# Designing a minibinder for a Stigmatella receiver domain

The target is a response regulator receiver domain-containing protein from Stigmatella, and the sequence here may be just one domain of it.

Target sequence: MRTRPRVLVLNGSEDLLEVLSEVLEMAGFEVQTARIPDLERGRVDVRELFRSFEPRAVVFDLSLPYKRSWDFLQRVKALPEAQGRAFVITTANARAAAHLTGPDALELVLKPYDLAELTRRVAHAVDMPLDAEDAPRWGPDLRTH

Its site includes a helix bearing acidic D15, E18 and E22 alongside nonpolar L16, V19, V23 and M26. Nearby lie the stretch from K111 to L115 and a loop around W138.

Starting binder, 63 residues: PPTEEDLEEFKKSPLYKILRRVFRRKYRRKGYSDEEIDRLFEEYIRKQIFKPGGNPLDFLMYD

Predicted complex (target, then binder):
Amino acid sequence: MRTRPRVLVLNGSEDLLEVLSEVLEMAGFEVQTARIPDLERGRVDVRELFRSFEPRAVVFDLSLPYKRSWDFLQRVKALPEAQGRAFVITTANARAAAHLTGPDALELVLKPYDLAELTRRVAHAVDMPLDAEDAPRWGPDLRTH
Amino acid sequence: PPTEEDLEEFKKSPLYKILRRVFRRKYRRKGYSDEEIDRLFEEYIRKQIFKPGGNPLDFLMYD
């Protein structure tokens, strides 16, 4: 609570990584990002990223092809360095979401999500209080006024 | 339901600016001029705000 909770955002889209990083930083998180293909190919060392950044939560995008994405998520979750970290999973695929109901506590966010919902789920995953007026607002969601 | 005033207020927000920057970068790679991009972005945001279930992130979420 005295420091900004650390969140690692993993996605295939550099553009979405930029948007999510800026939104989550505005909400009070410290954020690092990585492209999932770079982690899969070993261009970025995922174990070192966990060791050096020590995220409290990981936002992971489960995307096409879903079997490869799901298998990689399971490998990441199994790393010793990833133990004790909360995982918030985004996906457009309800069948892939069914695979995510395993024994681990996972926060599932179905696409398309609004940014306030994602932010609330990340805050909940790290036990950070976040009221509706602090949540990012966009488009028709002006209820916080 | 959203109004024209709600749209104008959203256009002043930090989120609008972030999305416009990302939208511009994406469409410059496709060869569009900045004038075309800004027009397309405003049309896109208007469409997302006024349509039920609209989401300004749709242009990024399904690539």

The binder's second helix sets R21, R25 and R29 against the target's acids, with I18 and V22 covering target V19. Its C-terminal loop runs along target K111 to L115. All structures and outcomes here come from computational prediction and assessment of the interface, with nothing measured. Each candidate is made from the parent, the best design so far, and its edits are kept only if it ranks higher.

## Candidate 1: R25H, K26N

Binder R25 forms salt bridges with target D15 and E18, while K26 grazes D15. The candidate ranks far lower than the parent, and the binder can no longer be placed reliably. Histidine is shorter than arginine and mostly neutral, so lost charge pairing is a likely cause, though either edit could contribute.

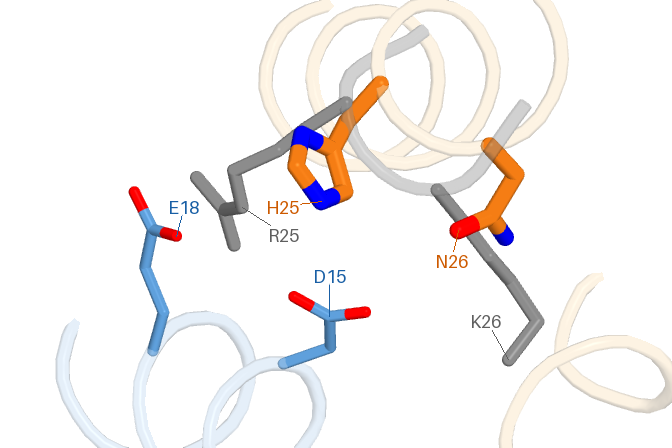
R25H and K26N near target D15 and E18, with old side chains gray, new ones orange and target residues blue. Here and below, any dashes link polar atoms that lie close in one sampled model; only those that persist from model to model count as bonds in the text.

## Candidate 2: F10Y, Y62V, D63Q

F10, in the binder's first helix, rests on target W138. In the tail, Y62 brushes target A92, K111 and P112, and D63 has no lasting partner. These edits are predicted to stabilize the complex, giving a new parent.

The pose shifts, bringing Y10 onto target P140 and binder I49 onto target L142. The V62 backbone hydrogen-bonds to target K111. Q63 nestles against target L64 and A92, its backbone bonding to the L64 backbone and to target Y66. Anchoring the tail plausibly helps, but no edit is isolated.

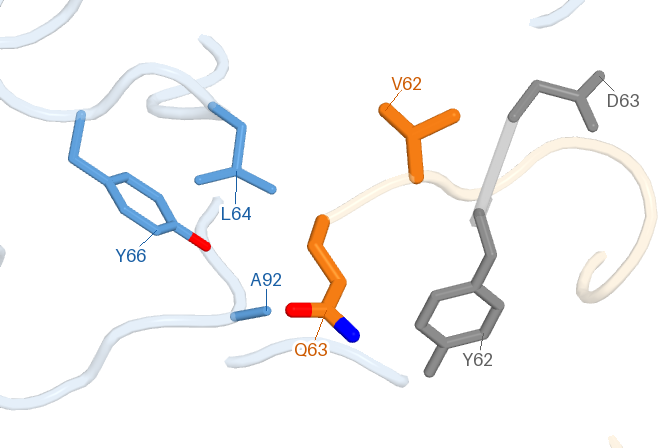
D63Q and Y62V near target L64, Y66 and A92, with the old binder overlaid on the new pose.

## Candidate 3: E5K, N55I

E5, in the first helix, makes no regular contact, whereas loop residue N55 hydrogen-bonds to the backbone of target Y113. Predicted affinity is much lower. I55 leans on target L115, and binder Q63 loses hold of target L64. An isoleucine side chain cannot hydrogen-bond, which may loosen the whole tail.

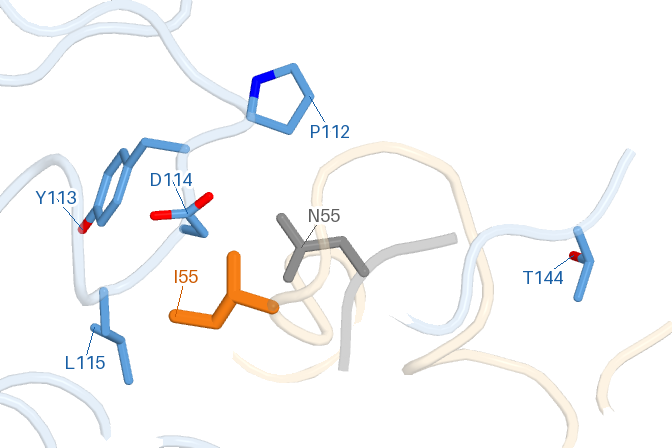
N55I among target P112, Y113, D114 and L115.

## Candidate 4: R25L, L60R

R25 pairs with target D15 and E18, and L60, in the terminal loop, covers target L16 and V19. The candidate scores below the parent. It adopts a different pose, with L25 only skimming D15 and R60 lying against target P112. Both swaps look mismatched: one takes a positive charge away from acids, and the other puts one where nonpolar groups met.

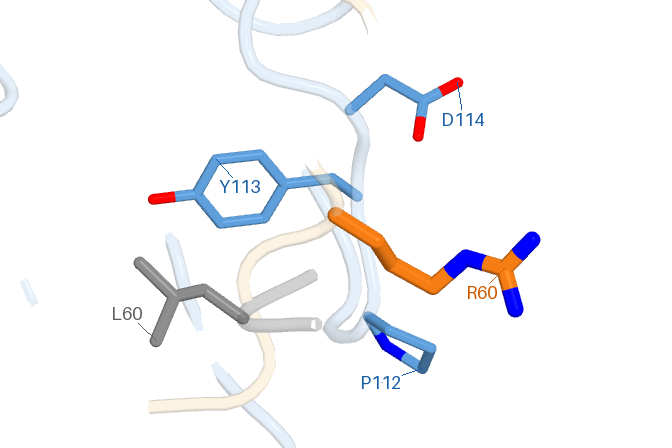
L60R near target P112, Y113 and D114, with the old binder overlaid on the new pose.

## Candidate 5: Q48N, N55I

Q48, in the third helix, has no consistent partner, while N55 holds the target Y113 backbone. The pair is predicted to diminish binding.

I55 just reaches target L115. In the shifted pose, binder L15 trades target L115 for V23, P14 leaves target M26, and R21 loses its salt bridge to target E22. Packing gained elsewhere apparently does not compensate.

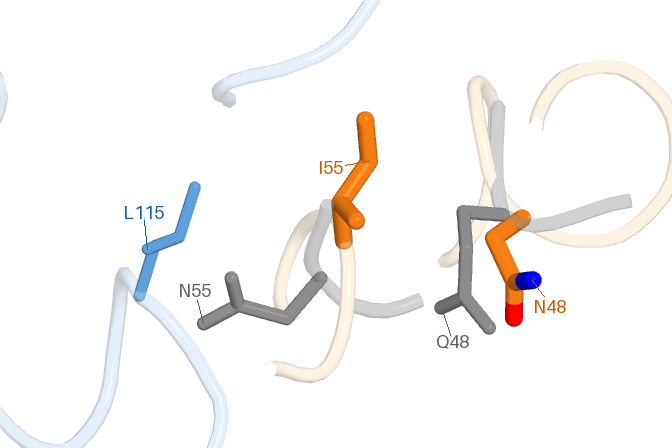
N55I and Q48N with target L115, the old binder overlaid on the new pose.

## Candidate 6: N55I, F59W

N55 bonds to target Y113, and F59, in the same loop, does not steadily engage the target. This candidate ranks lower than the parent.

I55 makes a backbone-to-backbone hydrogen bond with target L115, and W59 finds no partner. The pose shifts, again costing the second helix its P14 contact and the R21 bridge to target E22. The new bond seems a poor substitute for the old.

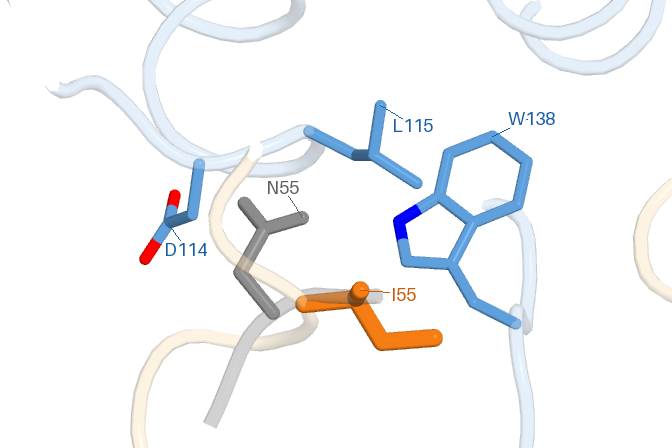
N55I near target D114, L115 and W138, with the old binder overlaid on the new pose.

## Candidate 7: R21W, P56R, L57Y

R21 bridges target E18 and E22. In the loop, P56 has no persistent contact in this parent, and L57 sits against target L115. The edits are predicted to destabilize the complex greatly, and no trustworthy pose emerges. Tryptophan cannot replace the salt bridges, and the bulkier loop residues may fit badly, but their effects cannot be separated.

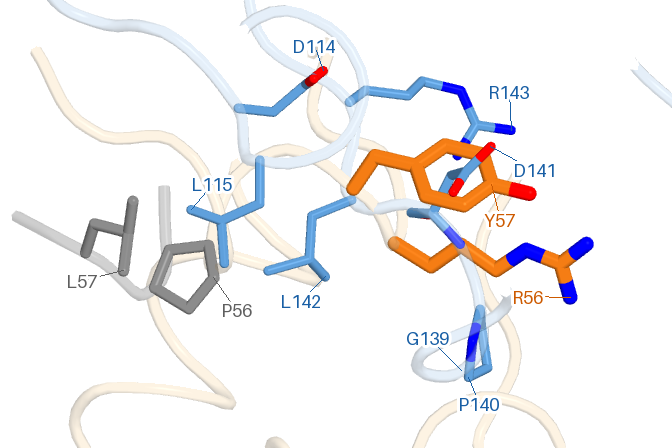
L57Y and P56R, overlaid on the parent's pose, near target D114, L115 and G139 to R143.

## Candidate 8: S33P, N55I

S33 lies in a connecting loop without a regular target partner, and N55 supplies the bond to target Y113. The result scores far below the parent.

I55 only grazes target D114, L115 and W138, and the shifted binder again loses the P14 contact and the R21 bridge to target E22. With N55I faring poorly beside several different edits, the missing side-chain hydrogen bond is the natural suspect.

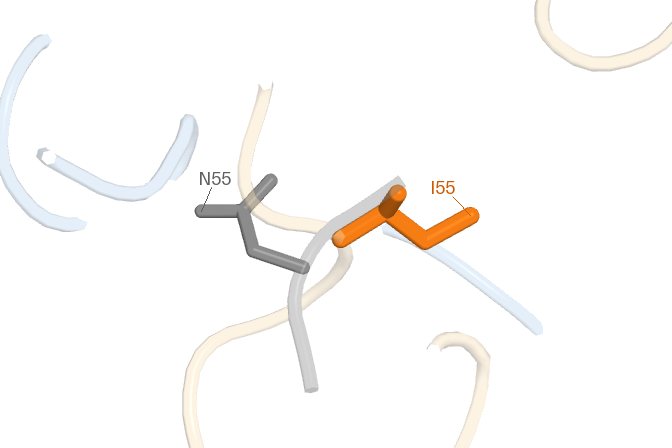
N55I, with the old binder overlaid on the new pose and no target residue close enough to draw.

## Candidate 9: L15E, L19I

Both leucines belong to the second helix: L15 contacts target L115 and W138, and L19 meets target V19. Predicted affinity is higher, and both edits pass into the parent.

E15 keeps the same partners, presumably through the nonpolar stem of its side chain, while I19 has no settled contact. These contacts do not explain the gain.

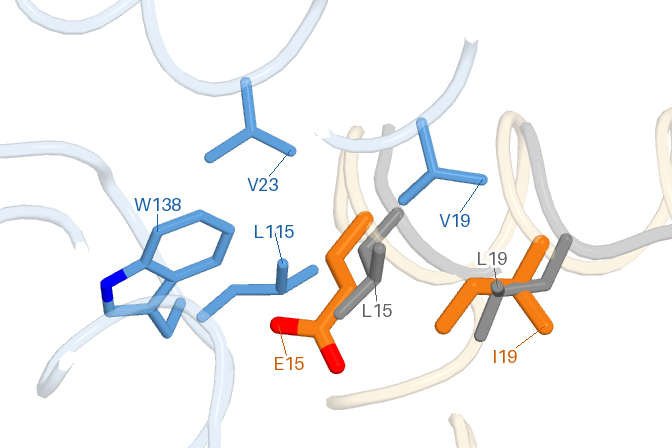
L15E and L19I near target V19, V23, L115 and W138.

## Candidate 10: Y10P, E15M, V62M

Y10 lightly touches target G139 and P140, E15 lies against target L115 and W138, and the V62 backbone bonds to target K111. The candidate ranks far lower.

M15 adds contacts with target V23 and P136, but P10 and M62 disengage as the pose shifts. Binder Q63 loses its bond to target L64, and K26 loses a salt bridge it makes to target D15 in the parent. Proline may distort the first helix, and the loosened tail probably adds to the cost.

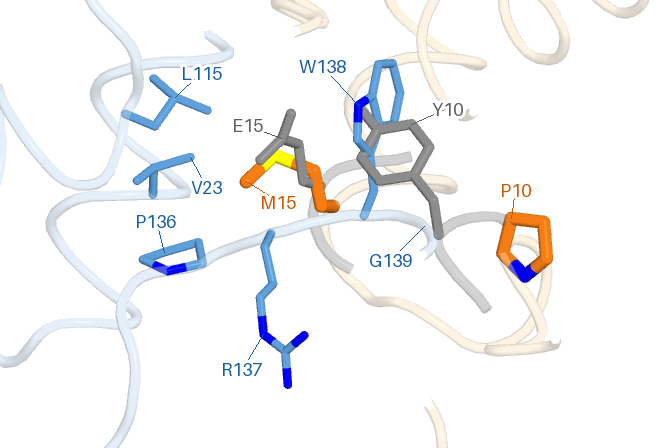
E15M and Y10P near target V23, L115, P136 and W138.

## Candidate 11: E15L, N55I

Leucine returns in place of E15, which contacts target L115 and W138, and isoleucine replaces N55, the partner of target Y113. Together they are predicted to diminish binding sharply.

L15 keeps the glutamate's neighbors, but I55 merely brushes those same residues, and the binder's K26 bridge to target D15 disappears. Lost polar anchoring is a reasonable explanation.

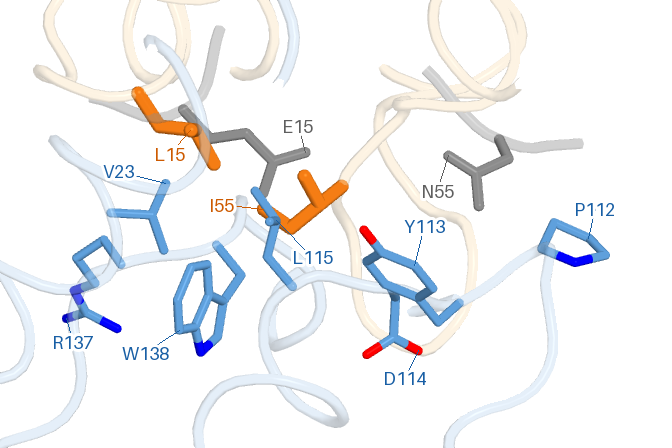
E15L and N55I near target V23, Y113, L115 and W138.

## Candidate 12: E15L, S33P

E15 rests on target L115 and W138, while S33 is outside the interface. This pair scores below the parent.

L15 retains those partners, and binder Y10 gains target W138, yet K26 loses target D15 and I49 moves from target L142 to P140. Position 15 may act indirectly, although the proline could also reshape its loop.

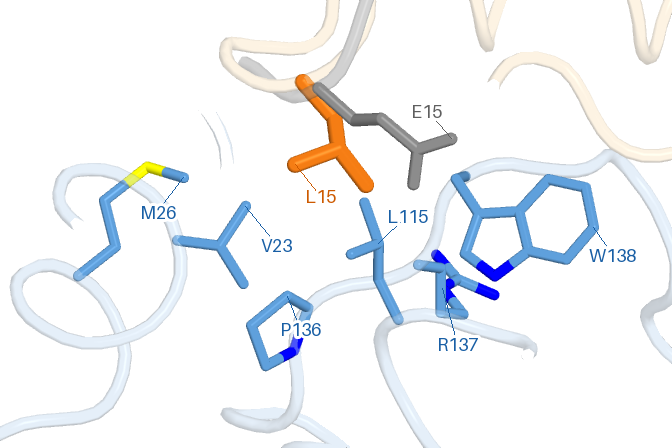
E15L near target V23, M26, L115 and W138.

## Candidate 13: E15L, Q48N

The same edit at E15, beside target L115 and W138, now accompanies a shortening of Q48, which has no stable contact. Predicted affinity is far lower.

L15 again keeps both partners, while binder K26 loses target D15 and I49 loses target L142. The recurring pattern suggests that glutamate suits this parent better, though local packing does not show why.

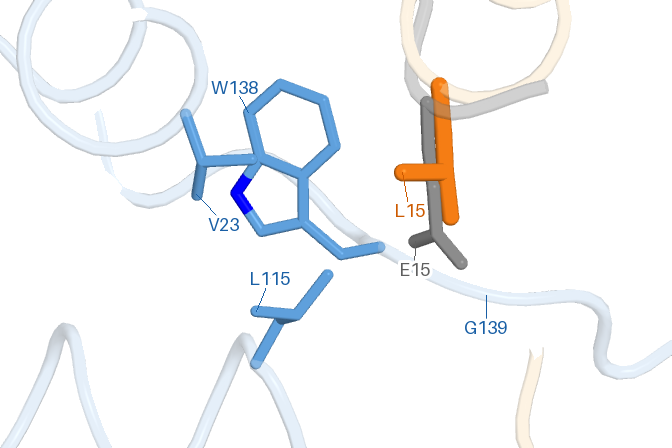
E15L near target V23, L115, W138 and G139.

## Candidate 14: Y10M, S13M, M61Q

Y10 skims target G139 and P140, and loop residue S13 skims target R137 and G139. In the tail, M61 lies across target K111, P112 and Y113. The edits are predicted to destabilize the complex substantially.

M10 reaches target W138 and L142, and M13 meets target R137 and L142. Q61 contacts Y113 and bonds to its backbone, but gives up K111 and P112. The binder's K26 bridge also goes. Methionine's broad packing at position 61 may be worth more than the added hydrogen bond.

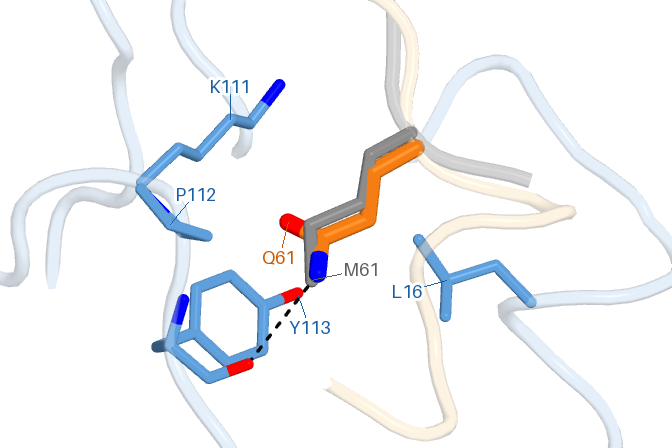
M61Q near target L16, K111, P112 and Y113.

## Candidate 15: R25E, N55Q

R25 pairs with target D15 and E18, and N55 bonds to the target Y113 backbone. The candidate scores far below the parent, with no dependable placement. Glutamate would be expected to repel the acids, so this says little about whether glutamine alone is tolerated at position 55.

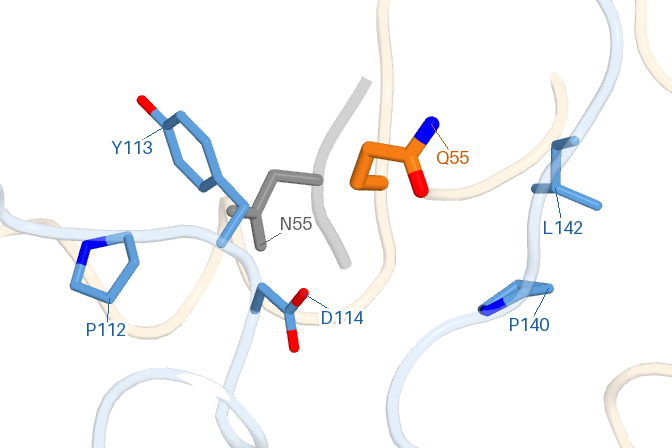
N55Q near target P112, Y113 and D114.

## Candidate 16: P2Y, N55T

P2, near the binder's N-terminus, grazes target H145, while N55 holds the target Y113 backbone. The edits are predicted to boost binding, and both are kept.

T55 preserves the hydrogen bond and adds contact with target D114, while Y2 lightly touches target W138 to P140. Binder Y10 gains target W138 as E15 loses it, and I18 and I19 gain target M26 and V19, respectively. The K26 bridge disappears here too, so it seems dispensable. Threonine is branched like isoleucine but carries a hydroxyl, which points to the hydrogen bond as the useful feature, though Y2 may share the credit.

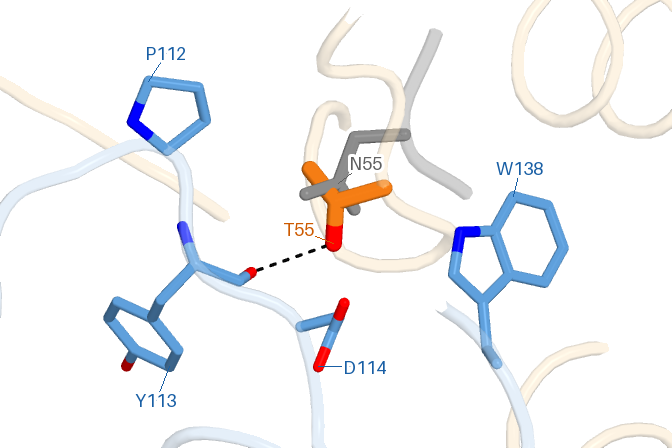
N55T near target P112, Y113, D114 and W138.

## The resulting design

Candidate 16 is the best overall and ranks far higher than the start, with a confidently predicted interface. It carries P2Y, F10Y, L15E, L19I, N55T, Y62V and D63Q.

Final sequence: PYTEEDLEEYKKSPEYKIIRRVFRRKYRRKGYSDEEIDRLFEEYIRKQIFKPGGTPLDFLMVQ

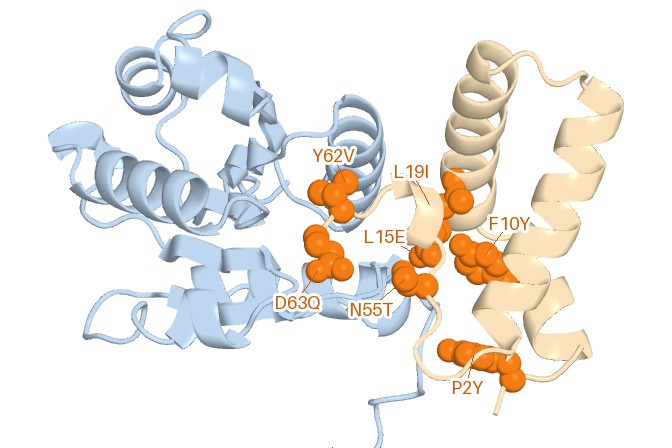
The final complex, with the target pale blue, the binder pale orange and side chains that differ from the start as orange spheres.

## What this target wants

Because edits always come in groups, preferences at single positions are inferences. The predictions favor arginines at binder positions 21, 25 and 29 facing the target's acidic helix, beside nonpolar I18 and V22. Of these, R25 has the most support, while R29, I18 and V22 are never varied. Glutamate is favored at position 15 alongside I19, and binder Y10, Q48, I49 and P56 gather around target W138.

In the terminal loop, the predictions favor a small hydrogen-bonding side chain at position 55 for the target Y113 backbone, nonpolar L57, L60 and M61, and a tail whose backbone bonds to target K111 and Y66. They disfavor designs that remove or reverse the charge at 25, put isoleucine at 55 or proline at 10, or make 60 or 61 polar.